# Side-chain requirements of a minibinder against a fungal deaminase

A binder at this site had to cover exposed hydrocarbon without stranding the charges beside it. The target, 2-iminobutanoate/2-iminopropanoate deaminase from leotiomyceta, presented a leucine-rich helical stretch bearing a lysine, next to a second helix in which a methionine lay among acidic residues. The starting design was a helical minibinder of 94 residues.

Target sequence: MAEYTSPLNAFGIKSFNSPGLGEKLSNLLHISSAVIIPSNVRTVVTSGTTGYDENMCYPKDLTEEIMNAFANVEAALQSAGVKDGFRSVYQMTSYHVTDFGDADMEALDKAVEKYFGKNRPAWAGIGVAALYGGARIEITAWAALEPVT

Starting binder sequence: MSELERQLRELFREFFEIIERGMPQADLDAFFDRMLALTKDMRALGKHVLQFVFDVAAYVRDHGGISEEDADRFVRDFFRRHGGMLARYAAAAS

Modelled complex:
């Protein structure tokens, strides 16, 4: 495993890529192969969160729904004290009702560009048959929280 | 044919040539470096190219090789499936 410098180092978390394809594909797939979380890191874990708006509706436009899901997770993280949101996420899983087509991939790329900065979490994206309420995306995230002062 | 489509077709041709040479590790490493450079600012496209590579590699494993006809089919299916995205990226670059 090859360690690399990441924004998560501010929390003492170390980020690694497998030699070869792991290193080459880390930026494309926006993942780390593994992370080491020290025992003293406080963690905020979100529930599975979908792209609902303030009216509890999902946008018709897929990109808007995906961006809402990321915004909702970011807001949940920030409300729990994770100031930098996804930039402090070390592990996440996203669930997609998808054919993994162009629209999904383009929307995810837009979300990555907006929310992650240089952070590449341990991330698994999973295709599923259905999500609660007809959602097309659901995300759960684990983020580092600043130490208690 | 857009410059992007020409570059992708050349990339795929190189991959099939690497397959013919028995997939030497140095050739694969250089191929992935080229693929990543080509798609650096088009990550969605890069993911689809990666999927194409995995699909072809799996086909070659399962069938003991790949005919020129089947290689052409893989390439044709890629451009058919992703034509809209490719047009959007080509327009953004002009």
């Amino acid at each position: 495993m090859a360690e690399y410098t990441s924004p998560l180092n501010a929390f003492g978390i170390k980020s690694f890529n497998s030699p070869g394809l792991g290193e080459k594909l880390s930026n494309l797939l926006h993942i780390s192969s593994a992370v080491i979380i020290p025992s003293n890191v406080r963690t905020v874990v979100t529930s599975g969160t979908t792209g609902y708006d303030e009216n509890m509706c999902y946008p018709k436009d897929l990109t808007e729904e995906i961006m809402n899901a990321f915004a909702n997770v970011e807001a949940a993280l920030q409300s729990a004290g994770v100031k930098d949101g996804f930039r402090s996420v070390y592990q996440m899983t996203s669930y997609h009702v998808t054919d993994f087509g162009d629209a999904d991939m383009e929307a995810l790329d837009k979300a990555v560009e907006k929310y992650f900065g240089k952070n590449r979490p341990a991330w698994a994206g999973i295709g599923v048959a259905a999500l609660y309420g007809g959602a097309r995306i659901e995300i759960t995230a684990w983020a580092a929280l600043e130490p208690v002062t | 044919m857009s410059e992007l489509e020409r570059q992708l077709r050349e990339l795929f041709r190189e991959f099939f040539e690497i397959i013919e040479r028995g997939m030497p590790q140095a050739d694969l490493d250089a191929f992935f470096d080229r693929m990543l450079a080509l798609t650096k600012d088009m990550r969605a496209l890069g993911k689809h190219v990666l999927q194409f590579v995995f699909d072809v590699a799996a086909y070659v494993r399962d069938h003991g090789g790949i005919s020129e006809e089947d290689a052409d089919r893989f390439v044709r299916d890629f451009f058919r499936r992703h034509g809209g995205m490719l047009a959007r990226y080509a327009a953004a670059a002009s």

All structures and affinity changes described here were computed, and none was measured experimentally.

In the starting model, binder helix 2 lay against target L21, K24 and L28. Helix 3 spanned the target's leucines and M105, and helix 4 faced its acidic D102 and E106. Each mutant was made from and compared with the template, meaning the best design up to that point. All mutations were in the binder.

## 1. F32Y

F32->Y, in helix 2, left predicted affinity essentially unchanged. Tyrosine rested on target L21 as phenylalanine had, suggesting that the ring supplied the contact and the hydroxyl added little. Nearby polar contacts rearranged, with binder K47 replacing binder R43 as the salt-bridge partner of target D109. The starting design remained the template.

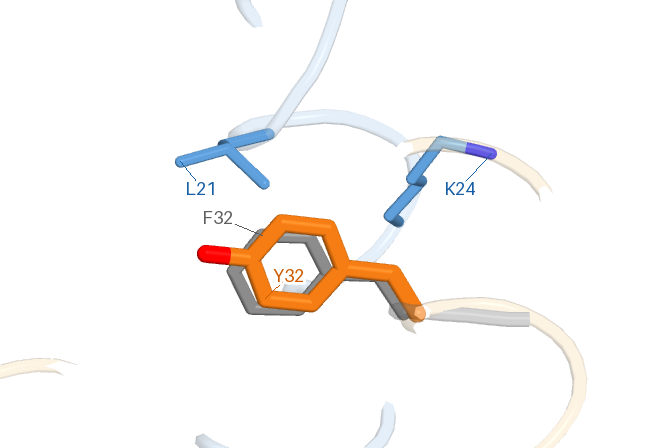
F32->Y beside target L21 and K24, with the old side chain in gray, the new one in orange and target residues in blue. The close-ups each come from a single predicted structure, whose polar contacts are dashed; the discussion ignores those that don't recur across predictions.

## 2. M85E

M85->E, in helix 4, decreased predicted affinity. Methionine had packed against target D102 and E106 without bringing a charge of its own. Glutamate still touched D102 but placed a carboxylate close to both acids, so electrostatic repulsion was the likely cause. The mutation was discarded.

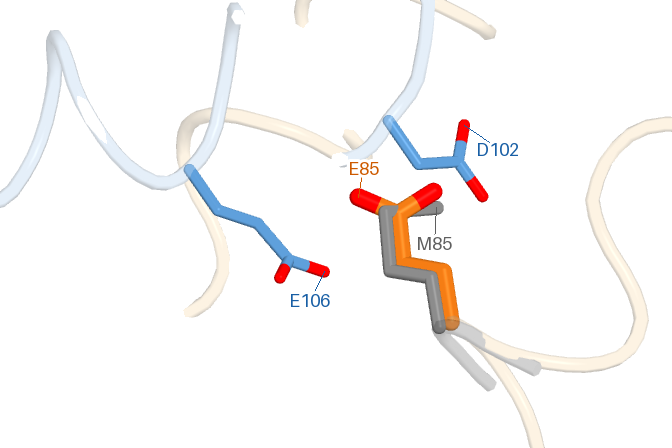
M85->E with target D102 and E106.

## 3. D33E

Predicted affinity fell with D33->E, in helix 2. Both acids formed a salt bridge with target K24, so that contact did not explain the result. The extra methylene may have shifted the binder slightly: target D109 exchanged binder R43 for K47, and binder H48 left target G101. However, the same exchange had been harmless in mutant 1. Aspartate was retained.

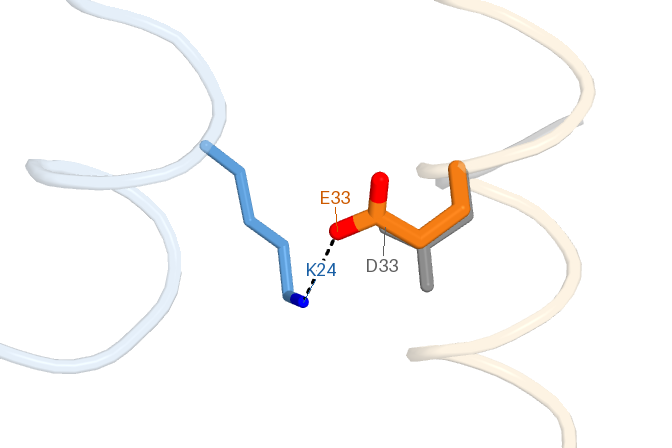
D33->E with target K24.

## 4. L50W

L50->W, in helix 3, lowered predicted affinity. Leucine had fitted against target L25, L28 and L29. Tryptophan kept L25 and L28 but reached toward L21 in place of L29, while target K24 lost binder D29 and met F32 instead. The rigid indole was probably too large for a space that suited leucine, and it was not kept.

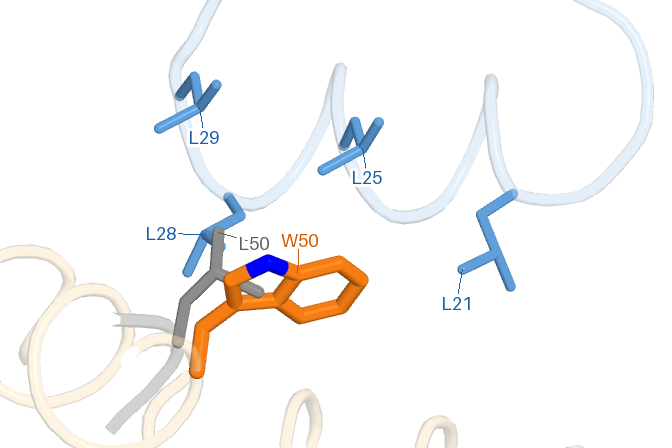
L50->W among target L21, L25, L28 and L29.

## 5. A37E, M42D and H82Y

Combining A37->E, M42->D and H82->Y caused a large decrease in predicted affinity, and the binder could no longer be placed reliably. Binder A37 in helix 2 and M42 in the following loop had made no persistent target contact, whereas H82 in helix 4 had hydrogen-bonded to target D102. Disturbing that bond or adding negative charge near an acidic surface could have contributed, but the effects were inseparable. The template was unchanged.

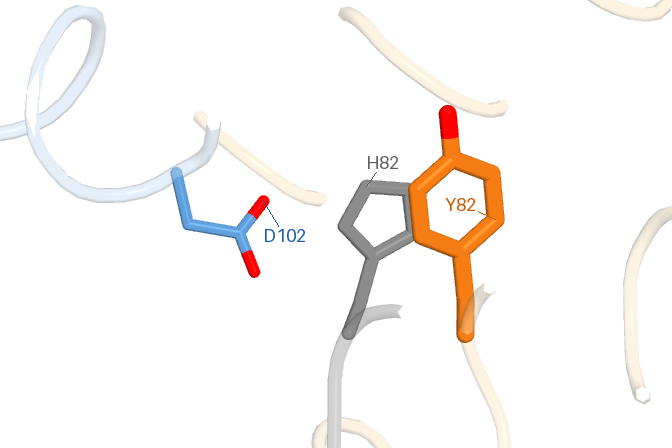
H82->Y with target D102.

## 6. L36I, H82L and M85N

With L36->I, H82->L and M85->N together, predicted affinity dropped sharply and no dependable binding mode emerged. Binder L36 in helix 2 had packed against target K24 and L28, while H82 and M85 had covered target D102. Isoleucine branches closer to the backbone, leucine lacks a side-chain hydrogen-bond donor, and asparagine is shorter and more polar than methionine. Any of these differences might have mattered, and all three mutations were dropped.

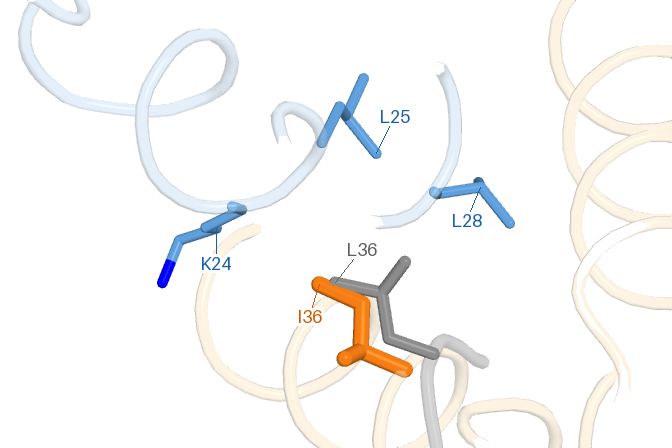
L36->I beside target K24, L25 and L28.

## 7. H48M

H48->M, in helix 3, increased predicted affinity. Histidine had touched target G101 and M105 and hydrogen-bonded to D102, whereas methionine contacted only M105. The gain despite a lost hydrogen bond suggested that a flexible, nonpolar chain suited the target methionine better than a polar ring, which is costly to strip of water. This mutant became the template.

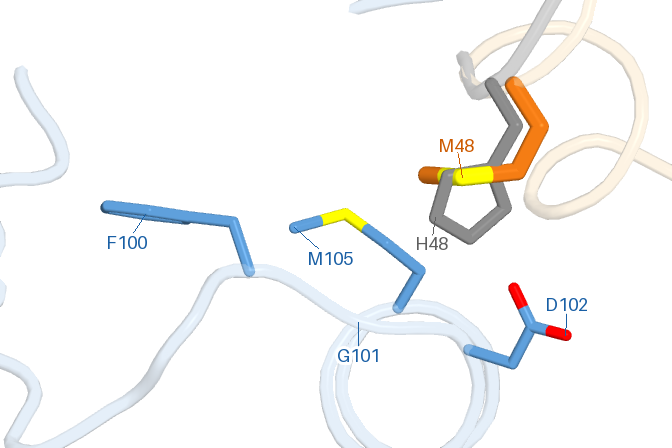
H48->M with target F100, G101, D102 and M105.

## 8. I18A, G46A and K47R

The set I18->A, G46->A and K47->R greatly decreased predicted affinity, leaving the complex without a trustworthy model. Binder I18 in helix 1 had no lasting target contact. In helix 3, G46 had grazed target L28, and K47 had lain across L28 and L29. Shrinking I18 might have weakened the fold, and enlarging the others might have crowded the interface, but no single cause was isolated. The set was rejected.

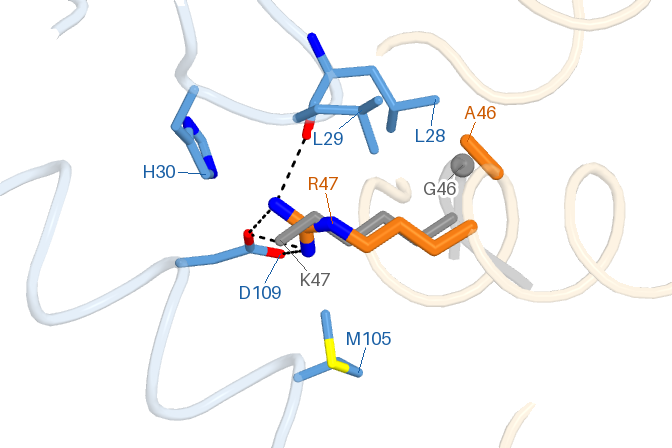
K47->R and G46->A with target L28, L29, H30, M105 and D109.

## 9. F32Y, D33E and R88Q

Predicted affinity decreased when F32->Y, D33->E and R88->Q were combined. The helix 2 mutations preserved packing on target L21 and the salt bridge to K24. In helix 4, neutral glutamine only brushed target E106, with which arginine had formed an ion pair, and binder R43 also moved off target L28. The lost ion pair plausibly mattered, although D33->E had already been unfavorable alone. None was carried forward.

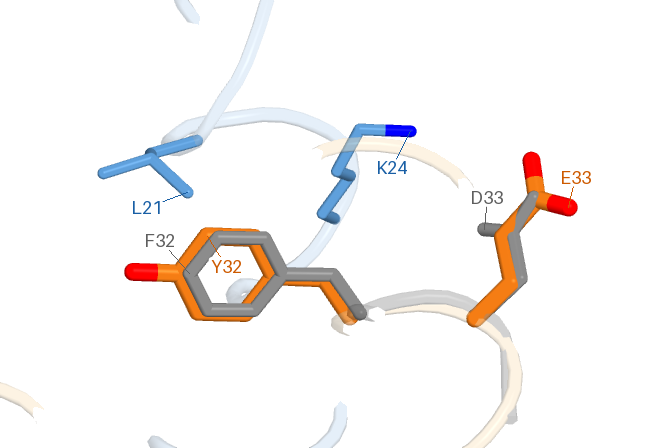
F32->Y and D33->E with target L21 and K24.

## 10. D29Y, F32E and D33N

D29->Y, F32->E and D33->N, all in helix 2, together reduced predicted affinity. The new residues converged on target K24: Y29 kept the packing of D29 and added a backbone hydrogen bond, E32 formed a salt bridge, and N33 made a hydrogen bond in place of the original salt bridge. Position 32 no longer covered target L21, and the added polar contacts may not have repaid that loss. The template stood.

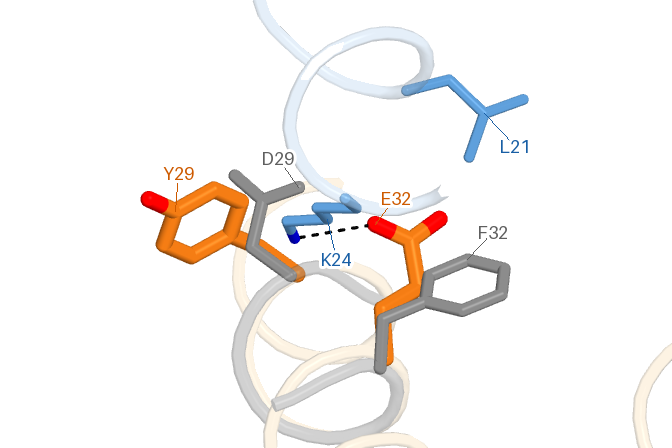
F32->E and D29->Y with target L21 and K24.

## 11. A44P

A44->P had no appreciable effect on predicted affinity. Proline kept alanine's packing against target M105 and E106 and extended it to D109. It was probably tolerated because it sat near the start of helix 3, where the missing amide hydrogen costs little. Binder R43 and K47 gained contact with target H30, while binder L50 lost contact with target L28. The template kept alanine.

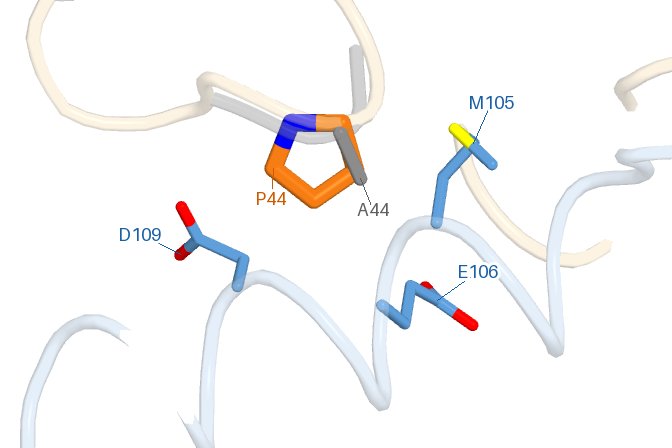
A44->P with target M105, E106 and D109.

## 12. G46F

A steep decrease in predicted affinity followed G46->F, in helix 3, and the mutant could not be positioned on the target with confidence. Glycine had made only glancing contact with target L28. There was probably no room for a phenyl ring, either against the target or within the binder. Mutant 8 had also enlarged this residue, although alongside other mutations. Glycine was retained.

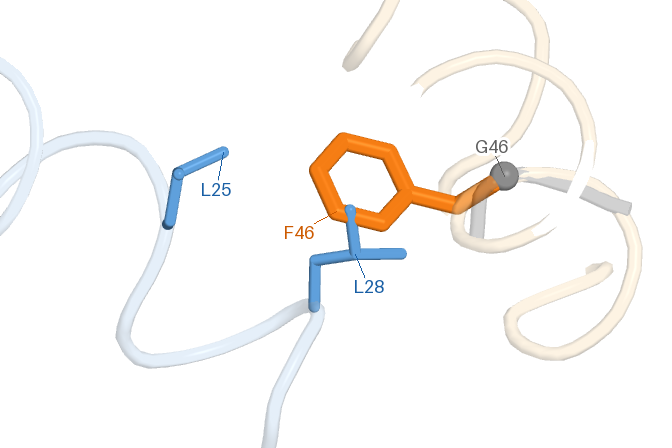
G46->F, laid onto the template's pose, with target L25 and L28.

## 13. R88M

R88->M, in helix 4, decreased predicted affinity. Arginine had formed a salt bridge with target E106, which methionine scarcely contacted. Together with the glutamine in mutant 9, this suggested that an uncharged chain could not substitute here, even a long one. Arginine stayed in the template.

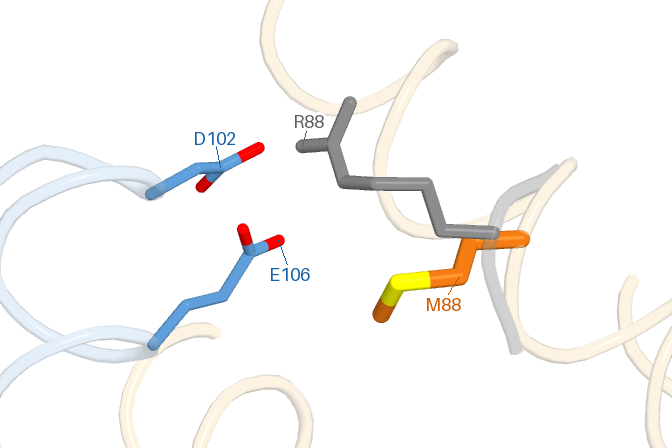
R88->M with target D102 and E106.

## 14. L36E

Predicted affinity declined with L36->E, in helix 2. Leucine had packed against target L28 and K24, whereas glutamate gave up both and hydrogen-bonded to target N27. Binder F32 picked up contact with K24, but the polar bond was apparently a poor exchange for hydrophobic burial. The mutation was not adopted.

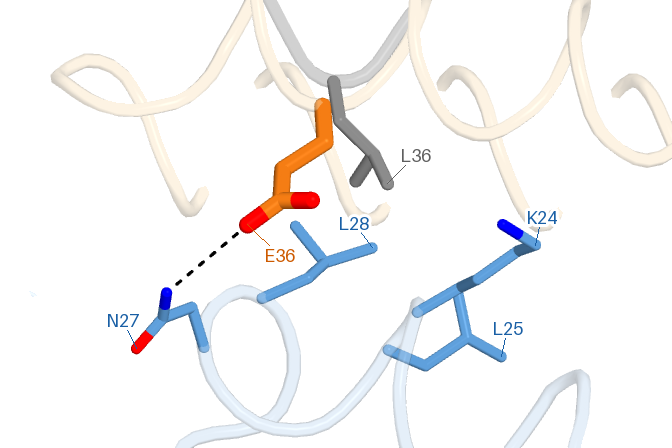
L36->E with target K24, L25, N27 and L28.

## 15. R88K

R88->K, in helix 4, left predicted affinity about level. Lysine preserved the salt bridge to target E106. Set against the methionine and glutamine mutants, this indicated that positive charge mattered more than the guanidinium group itself. With no clear gain, the template was unchanged.

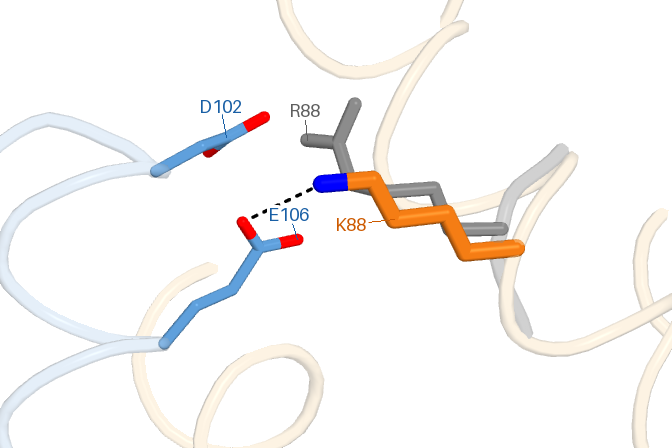
R88->K with target D102 and E106.

## 16. L50W

L50->W, now on the template carrying M48, again decreased predicted affinity. Leucine had contacted target L25 and L28, while tryptophan contacted L21 and L25. As in mutant 4, binder D29 lost its packing against target K24. The repeated pattern supported a size limit at this position, and leucine was kept.

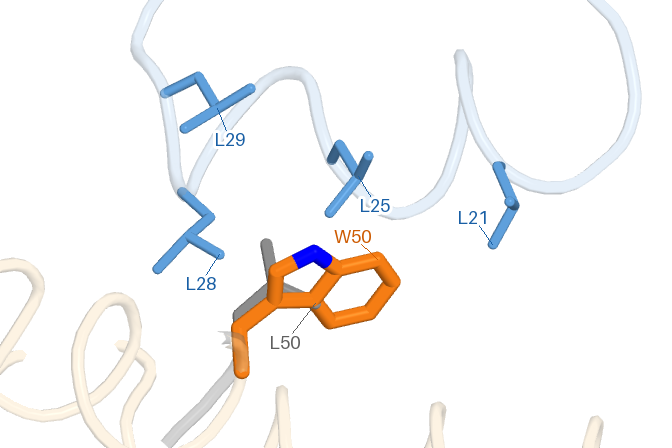
L50->W with target L21, L25, L28 and L29.

## 17. M35F, A44P and K47H

M35->F, A44->P and K47->H together increased predicted affinity. In helix 2, F35 packed against target L28, which methionine had only skimmed. In helix 3, P44 again added contact with target D109. H47 kept lysine's packing against target L28 and L29, reached M105 and hydrogen-bonded to the L28 backbone.

Elsewhere, binder F32 and L36 closed onto target L25, and binder Q51 hydrogen-bonded to the backbone of target F100, although binder R43 lost its packing against D109. Because A44->P alone had made no difference, the gain probably involved F35, H47 or the combination. This mutant became the template.

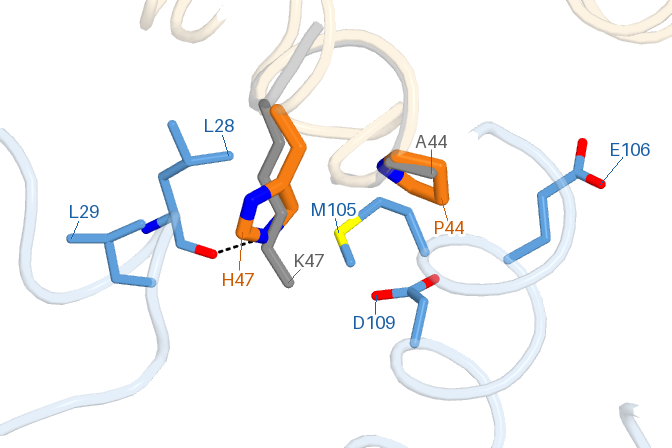
K47->H and A44->P with target L28, L29, M105, E106 and D109.

## 18. Q51H

Predicted affinity held steady with Q51->H, in helix 3. Glutamine had hydrogen-bonded to the backbone of target F100, and histidine packed against that residue instead. The two interactions appeared to be of similar value, and glutamine was retained.

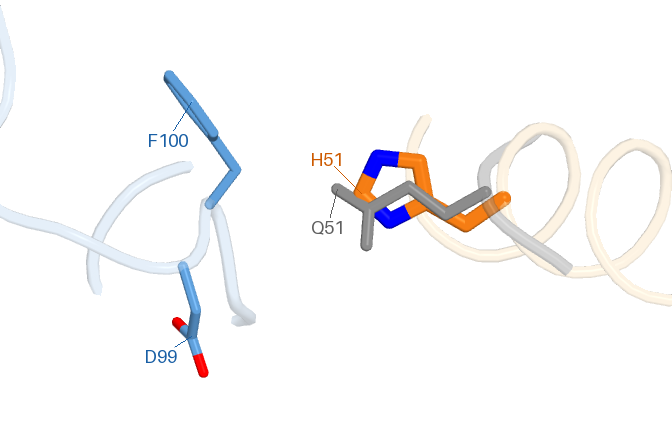
Q51->H with target D99 and F100.

## The final design

Mutant 17 was the best design overall, carrying M35->F, A44->P, K47->H and H48->M. Its interface was modelled with confidence, and its predicted affinity was much higher than that of the starting design.

Final binder sequence: MSELERQLRELFREFFEIIERGMPQADLDAFFDRFLALTKDMRPLGHMVLQFVFDVAAYVRDHGGISEEDADRFVRDFFRRHGGMLARYAAAAS

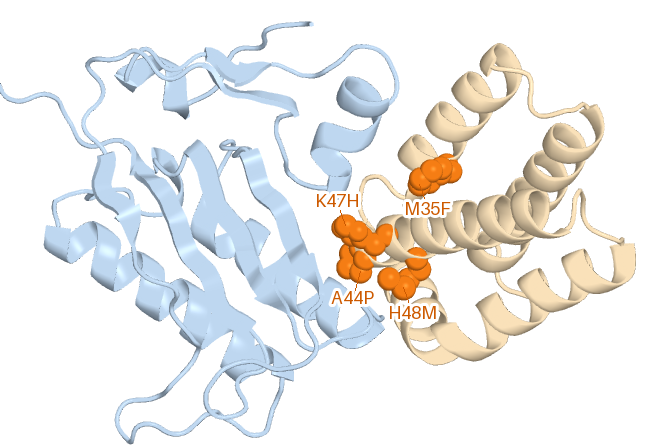
The final complex, with the target in pale blue, the binder in pale orange and side chains that differ from the start as orange spheres.

## What the predictions favored

The predictions favored close-fitting nonpolar cover for target L21, L25, L28 and M105. On the binder, this meant an aromatic ring at 32, leucines at 36 and 50, and methionine at 48. Phenylalanine at 35 and histidine at 47 were favored as part of a combination, with H47 both packing across the patch and bonding to its backbone. Position 44 accepted alanine or proline, and position 51 glutamine or histidine.

Around this core, the models favored complementary charges: binder D33 opposite target K24, and arginine or lysine at 88 opposite target E106. Binder R43 paired with target D109 and H82 hydrogen-bonded to target D102, although neither was mutated alone.

The predictions disfavored bulky rings at binder positions 46 and 50, an acid at 36 or 85, a longer acid at 33, and loss of the positive charge at 88. New polar contacts did not appear to compensate for uncovering the target's leucines.